# A minibinder against glutathione S-transferase

The target was a glutathione S-transferase from Aquabacterium sp.

Target sequence: MNPKGYVPALEMEDGAILTEGPAIVQYLGDRKPDSGLVPPAGTSARYRLQEWLNFVSTEFHKQYSPLFNPSVPPEIKKIFAGNLERRYSWVAKTLEKQPFLMGAHFTAVDAYLFTVTNWARTVQFDLSMWPVIVDYQKRIANRPAVQKAFAAEGVKA

Starting binder: QKSFEDKEDFEMFKIVAMELFSGSSSLSEDDKELVKEIVSIAKSAFGASEERLKSFVEAIKSVINQ

This is the structural model for those sequences.
């Protein structure tokens, strides 16, 4: 087993922004299984985590990207904002039933969804329509580890 | 434009890194090796500046020393 070969392989896969993020956080979770950030590899729960990671990547991350581009016409931005609206409505149903995407406990995919929900402020997308999403954001922002991650950069959670 | 996305990927990575150690009161030898690897990934995969790396290391230490 070669831990150093693991890192270069992730860097060489390209798609660095989306593919590397979800792969890197799973690698980290596997290095400290007691953290509970990812379920054990090869389990049904790990496949559920991967399902959520892929969903956040395609249905949120990819849908936000055009909204940051000033060259995209407003009518086109409305289409992507509409996609986000439908996906936030869908995810809200899950978060009405449980405090985190995988259930009772914070996992790596909550770090991902939380991060992308913070983009709403930047692109002037109104999250107040989904109080359960806003409560989810507050719940994660109040975690000590999250506060320390943001304090180290001087960035608001 | 790409720099904003790089920051966002780094933010998810930082949150996970801090959560890894949030229940720890001290570093095992495996934990110390993992911290070194996390710093290396921050530099190589996310292009973190020396200033961001310093802040990041200090944040990890503060979580561990809680």

All structures and effects on binding described here were computed, not measured.

## The middle of the first helix

The first step combined K14L and R52K. The binder's Lys14 and Arg52 both formed salt bridges with the target's Glu153, and Lys14 also hydrogen-bonded to the backbone of Ala149. The change was predicted to be harmless but no improvement, so the starting sequence remained the working design. Leu14 lay against the target's Ala149 and Glu153, while Lys52 only grazed Glu153. Both salt bridges were apparently dispensable, perhaps because water competes well for surface charges.

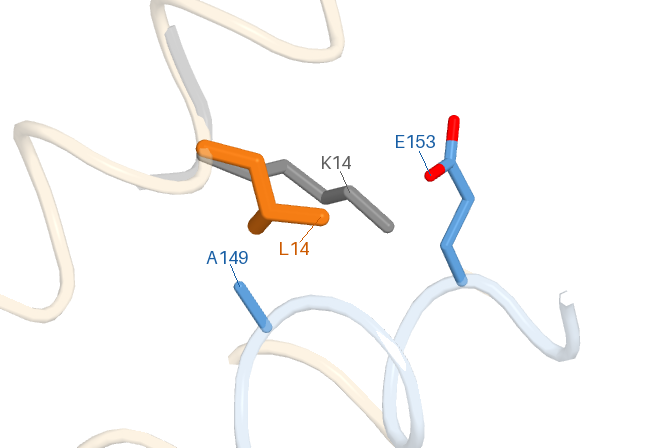
K14L beside the target's Ala149 and Glu153, with the old side chain gray, the new one orange and target residues blue. Dashes in these pictures mark polar contacts in a single prediction; the text goes by what most predictions agree on, which may be fewer bonds.

Next came M12S, K14E and M18F. The binder's Met12 nestled among the target's Gly21, Val25, Ala111 and Tyr112, Lys14 paired with Glu153, and Met18 rested on Ala145 and Ala149. The modelled interaction got weaker, and the substitutions were dropped. Ser12 scarcely reached the target, Glu14 brought a negative charge close to its Glu153, and Phe18 leaned on its Ala145, Lys148 and Ala152. Lost hydrophobic packing and charge repulsion were both plausible causes, though the step could not separate them.

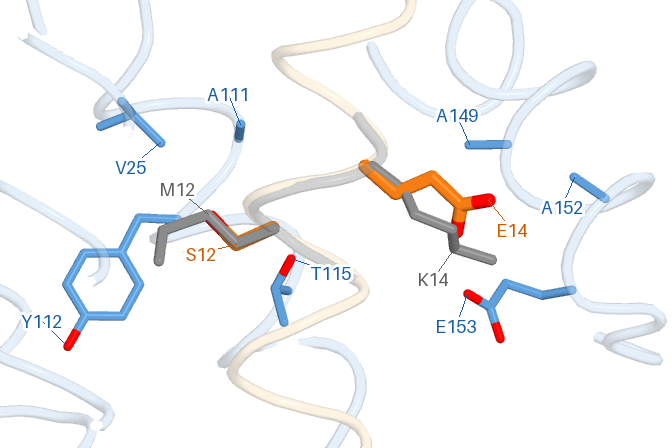
M12S and K14E with the target's Val25, Ala111, Tyr112, Ala149 and Glu153.

The third step made E19F, S24D and Q66E. The binder's Glu19 lay against the target's Leu37, Phe106 and Ala145 and formed a salt bridge with Arg143, whereas Ser24 and Gln66 only brushed Lys32 and Lys148, respectively. This set was predicted to be very harmful and was discarded. Phe19 kept the same neighbors but could not pair with the arginine, and the binder's Val16 lost its packing on the target's Leu28 and Ala108. A new salt bridge from Asp24 to the target's Lys32 did not compensate, and Glu66 remained marginal. The bulky ring may have both left Arg143 without a partner and disturbed the helix's fit.

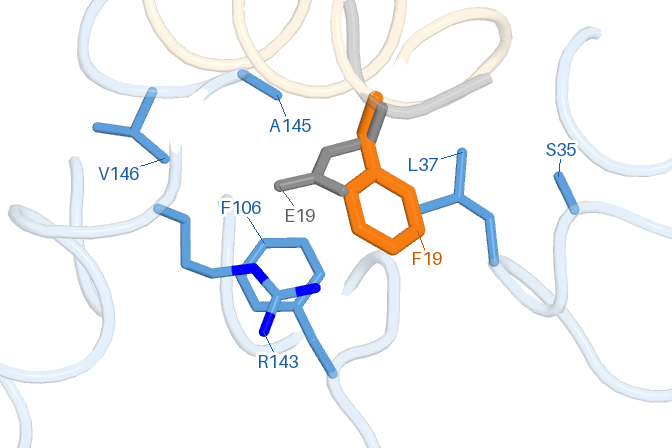
E19F among the target's Leu37, Phe106, Arg143 and Ala145.

## The two ends of the first helix

E5D, E8L and D9Y altered the start of the helix. The binder's Glu5 hydrogen-bonded to the target's Ser65, Glu8 lay on and hydrogen-bonded to Trp119, and Asp9 hardly touched His61. Here the modelled interaction got stronger, and the variant became the working design. Leu8 fitted among the target's His61, Tyr112, Thr115, Val116 and Trp119, Tyr9 covered Gly21, Pro22 and His61, and Asp5 hydrogen-bonded to His61. This largely aromatic and nonpolar patch probably suited hydrophobic side chains better than carboxylates, which are costly to strip of water, although no substitution was tested alone.

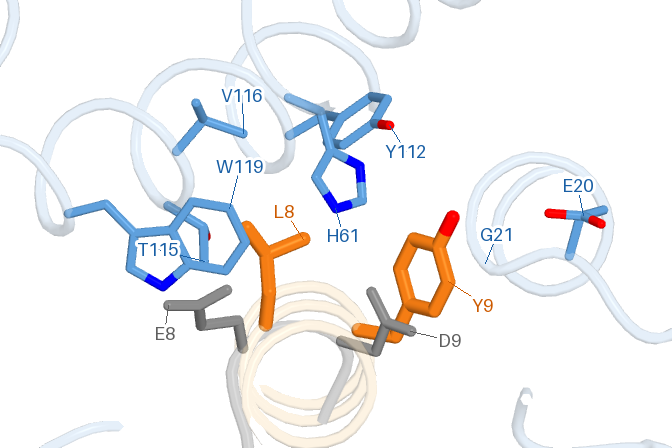
D9Y and E8L with the target's Gly21, His61, Tyr112, Thr115, Val116 and Trp119.

Step five brought E19R, L20M and A59G. The binder's Glu19 still paired with the target's Arg143, Leu20 packed against Leu28, Lys32 and Leu37, and Ala59 grazed Lys148 and Ala152. The combination was predicted to be harmful and was not kept. Arg19 found a hydrogen bond to the backbone of the target's Ser35 but placed a positive charge near Arg143. Met20 preserved the leucine's contacts, and Gly59 barely met the target. As with Phe19, losing the salt bridge was a likely cause, though glycine could also have loosened the binder's third helix.

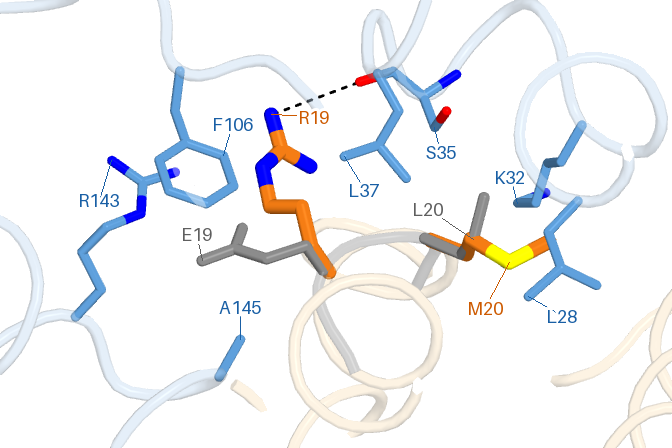
E19R and L20M near the target's Leu28, Lys32, Ser35, Leu37 and Arg143.

F4P and M18I followed, replacing the binder's Phe4, which touched the target's Phe68 and Trp119, and Met18, which touched Ala145 and Ala149. The pair was predicted to be helpful and entered the working design. Both new residues kept their predecessors' partners. Elsewhere, the binder's Glu11 and Ile15 gained packing on the target's Phe150 and Val146, respectively, while Leu8 slipped off His61. These shifts did not clearly explain the gain. Proline is often comfortable at the start of a helix, and isoleucine is less flexible than methionine, so a more rigid binder was one possibility.

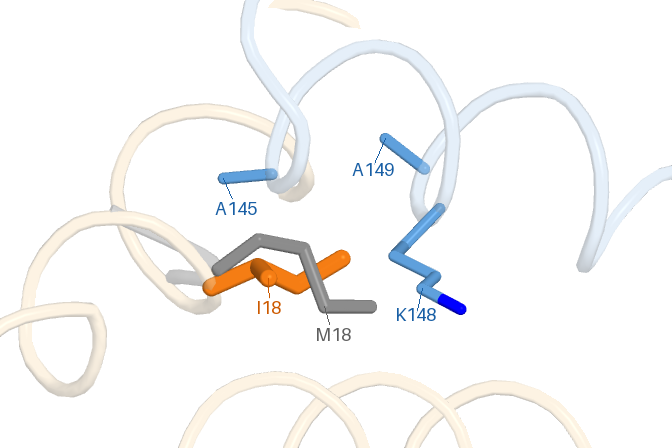
M18I against the target's Ala145, Lys148 and Ala149.

## Around the target's C-terminal helix

The seventh step introduced E11R, K14S and V63I. The binder's Glu11 lay on the target's Phe150, Lys14 paired with Glu153, and Val63 touched Ala145. With these substitutions the modelled interaction grew stronger, and all three were carried forward. Arg11 packed on the target's Thr115 and Phe150, hydrogen-bonded to Asn118 and formed a salt bridge with Glu153. That glutamate lost its bridges to the binder's Arg52 and to position 14, where serine now just brushed the target's Ala149. Ile63 spread across the target's Pro144, Ala145 and Lys148, and the binder's Ser62 gained a hydrogen bond to that lysine. Arginine plausibly helped by combining packing, hydrogen bonding and charge pairing in one side chain, but the larger Ile63 may have shared the credit.

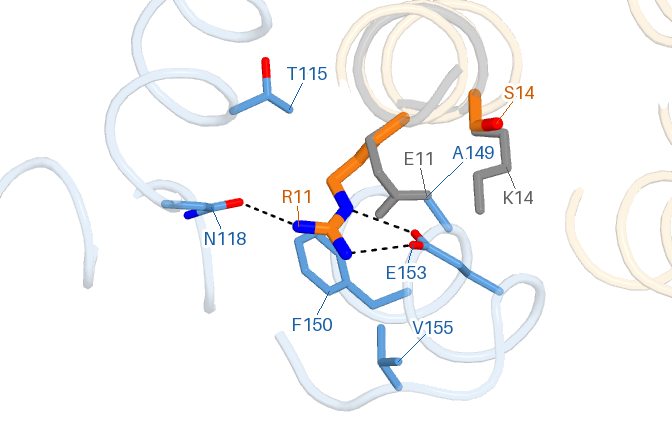
E11R and K14S with the target's Thr115, Asn118, Ala149, Phe150 and Glu153.

## The loop and the rim

In step eight, F10Y, S24Q and K61R replaced the binder's Phe10 and Lys61, which had no steady target contact, and Ser24, which skimmed the target's Lys32. Predicted binding hardly moved, so the working design stayed. Tyr10 reached the target's Glu153, Gln24 hydrogen-bonded to Lys32, and Arg61 found no partner. Contacts at the rim seemed to be worth little.

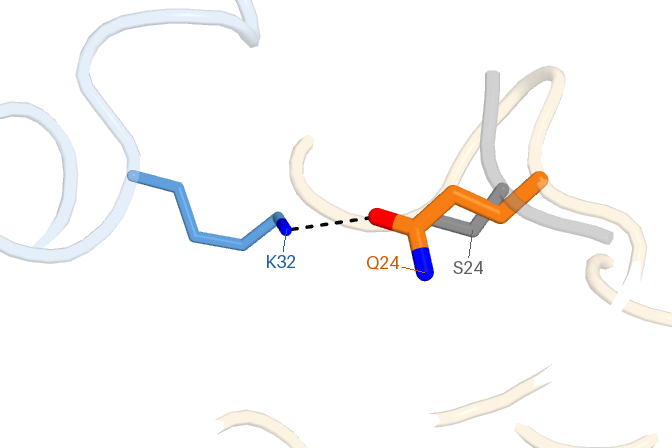
S24Q beside the target's Lys32.

S24Q was then paired with S44K. The binder's Ser24 lay at the edge of the target's Lys32, and Ser44 had no lasting contact. The modelled interaction held level, and neither substitution was adopted. Gln24 again bonded to the target's Lys32, while Lys44 grazed Ala9. A hydrogen bond between flexible surface side chains probably just replaced bonds to water.

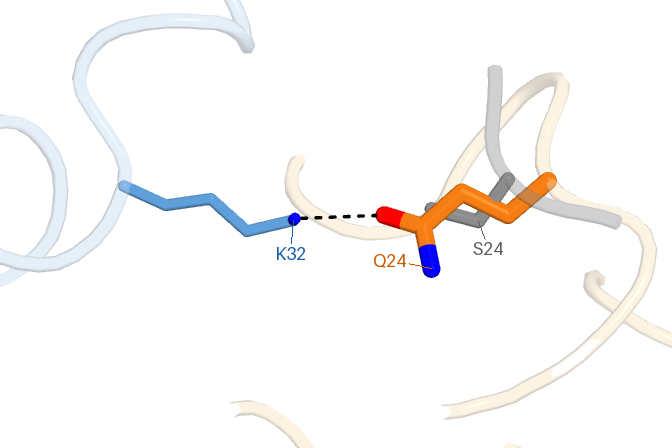
The S24Q substitution with the target's Lys32.

D30E and S40E changed two residues of the binder's second helix that made no steady contact with the target. They were predicted to be neutral and were left out. Neither glutamate engaged the target, and a salt bridge that appeared between the binder's Asp5 and the target's Lys62 brought no evident benefit.

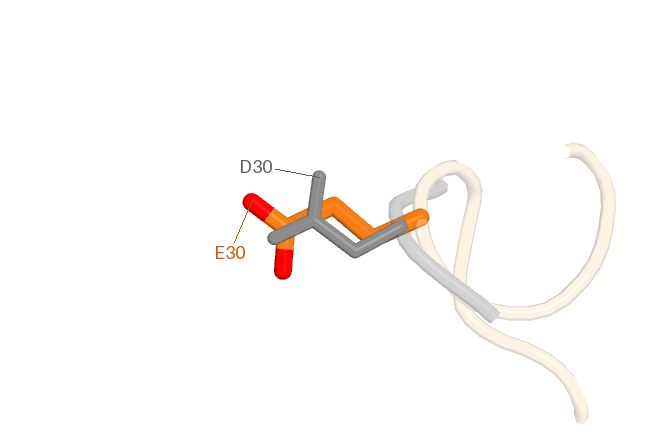
D30E, with no target residue close enough to be drawn.

Step eleven combined A17S, S22A and S40E. The binder's Ala17 and Ser22 lightly touched the target's Leu28 and Ala145, respectively, and Ser40 stood clear. No real change emerged in the modelled interaction, and the working design was retained. Ser17 and Ala22 kept the same faint contacts and Glu40 made none, suggesting that either small residue would serve at 17 and 22.

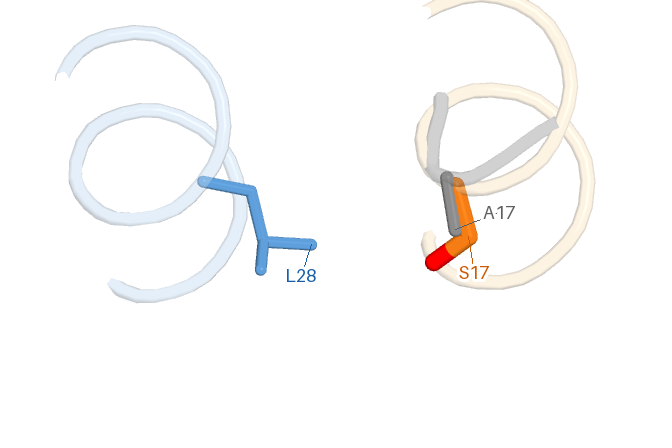
A17S near the target's Leu28.

D30E, S40E and S44K were next tried together, at binder positions that all lacked a steady partner. The trio was predicted to be harmless, without earning a place in the working design. The new side chains also stayed off the target, presumably leaving their charges in water.

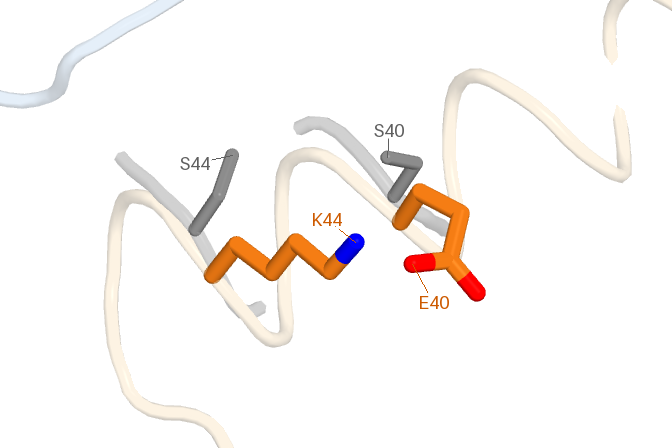
S44K and S40E, with no target residue near enough to be shown.

## The second and third helices

Step thirteen joined S24Q to S55A. The binder's Ser24 brushed the target's Lys32, and Ser55 rested on Ala152. The modelled interaction was about as strong as before, and the pair was set aside. Gln24 made its usual hydrogen bond and Ala55 kept the serine's packing, so the hydroxyl at 55 appeared unnecessary.

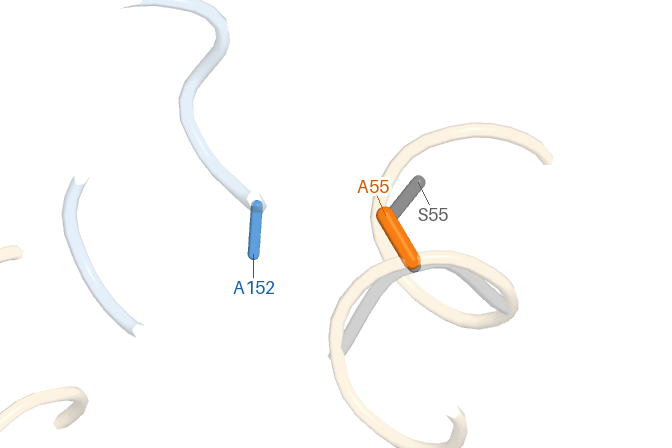
S55A against the target's Ala152.

I18D and E37F came next. The binder's Ile18 covered the target's Ala145 and Ala149, while Glu37 packed on and hydrogen-bonded to Tyr27 and formed a salt bridge with Arg31. The modelled interaction got much weaker, and both substitutions were rejected. Asp18 hydrogen-bonded to the backbone of the target's Ala149 but put a charge on a nonpolar patch. Phe37 lay against the target's Leu10, Glu13 and Tyr27, with both polar links gone. The binder's Leu8 also lost the target's Tyr112, and Ile15 lost Phe106 and Ala111, suggesting that the central helix sat differently. Either substitution could have been responsible.

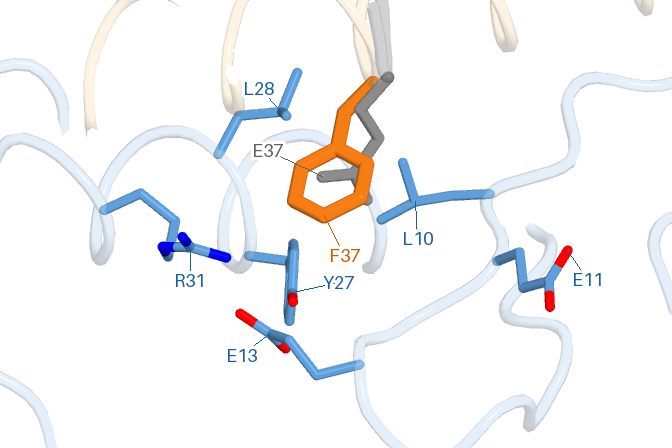
E37F with the target's Leu10, Glu13, Tyr27 and Arg31, the old binder superimposed on the new pose.

In step fifteen, S24Q accompanied I64V. The binder's Ser24 just reached the target's Lys32, and Ile64 had no regular target contact. The prediction was essentially unchanged, as was the working design. Gln24 once more bonded to the lysine without apparent gain, and Val64 stayed out of the interface.

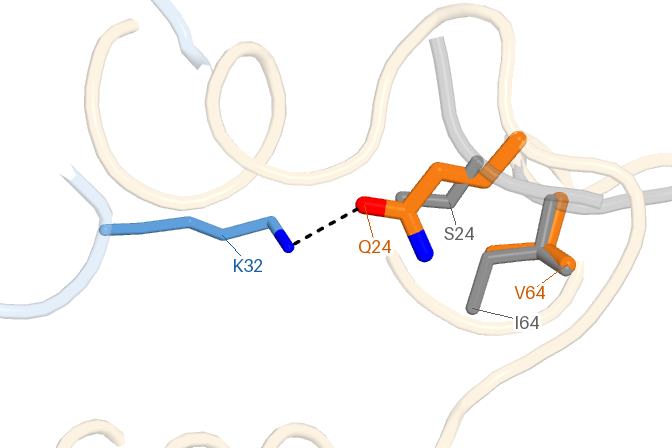
S24Q and I64V, shown with the target's Lys32.

A17S, S55A and S62A exchanged small residues. The binder's Ala17 grazed the target's Leu28, Ser55 touched Ala152, and Ser62 packed on and hydrogen-bonded to Lys148. These swaps were predicted to be neither helpful nor harmful and were not retained. Ser17 and Ala55 kept the old contacts, and Ala62 kept the packing without the hydrogen bond, which therefore seemed to matter little.

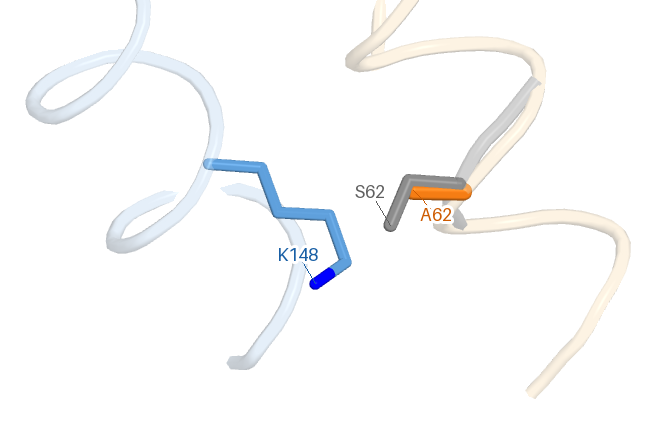
S62A beside the target's Lys148.

Step seventeen made D30E, I41H and S44K. Of the binder residues replaced, only Ile41 had a steady partner, the target's Tyr27. The modelled interaction neither strengthened nor weakened appreciably, and the working design stood. His41 packed on the target's Leu10 instead, while Glu30 and Lys44 made no lasting contact. This edge of the interface apparently tolerated trading one contact for another.

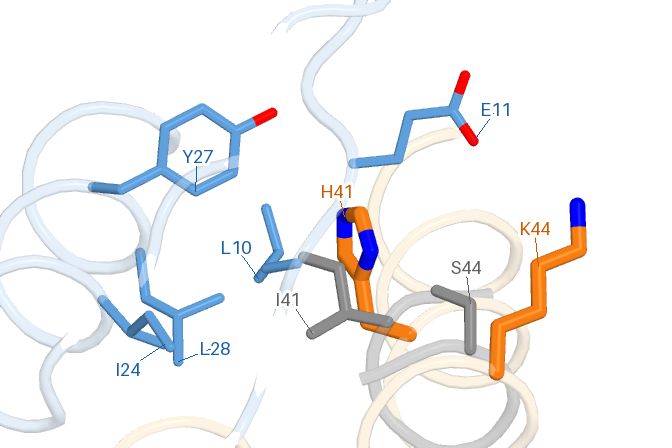
I41H and S44K near the target's Leu10, Ile24, Tyr27 and Leu28.

## The interface as a whole

The best design came from step seven and carried F4P, E5D, E8L, D9Y, E11R, K14S, M18I and V63I. Its modelled interaction was much stronger than that of the starting binder, and its interface was predicted with confidence.

Final binder: QKSPDDKLYFRMFSIVAIELFSGSSSLSEDDKELVKEIVSIAKSAFGASEERLKSFVEAIKSIINQ

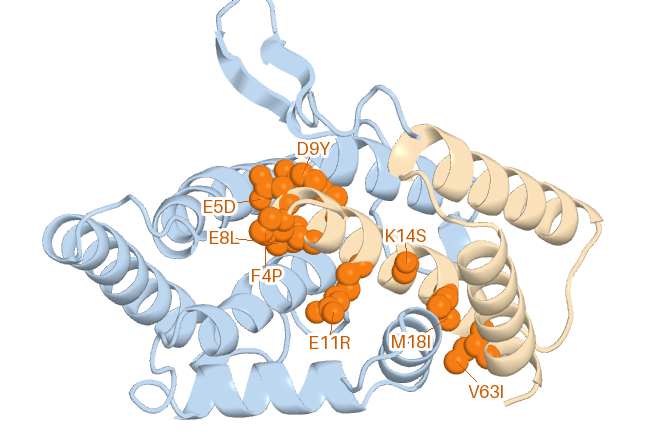
The final complex, with the target pale blue, the binder pale orange and side chains that differ from the start as orange spheres.

The predictions favored a binder whose first helix presented a long hydrophobic face. Leu8 and Tyr9 covered the target's patch around His61, Tyr112 and Trp119, and Met12 and Ile18 filled nonpolar sites farther along. Phe13, Ile15 and Val16 completed that face, though they were never varied. On the third helix, Ile63 added packing on the target's Pro144, Ala145 and Lys148.

The favored designs also matched particular charges: the binder's Arg11 with the target's Glu153, Glu19 with Arg143, and Glu37 with Arg31 and the hydroxyl of Tyr27. Because substitutions came in groups, these individual roles remained inferences. The predictions argued against shrinking the binder's Met12 to serine, placing an acid at 14 or 18, or replacing Glu19 or Glu37 with a side chain unable to pair with arginine. They were largely indifferent to hydrogen bonds at rim positions 24 and 62 and to added charge at 40 and 44.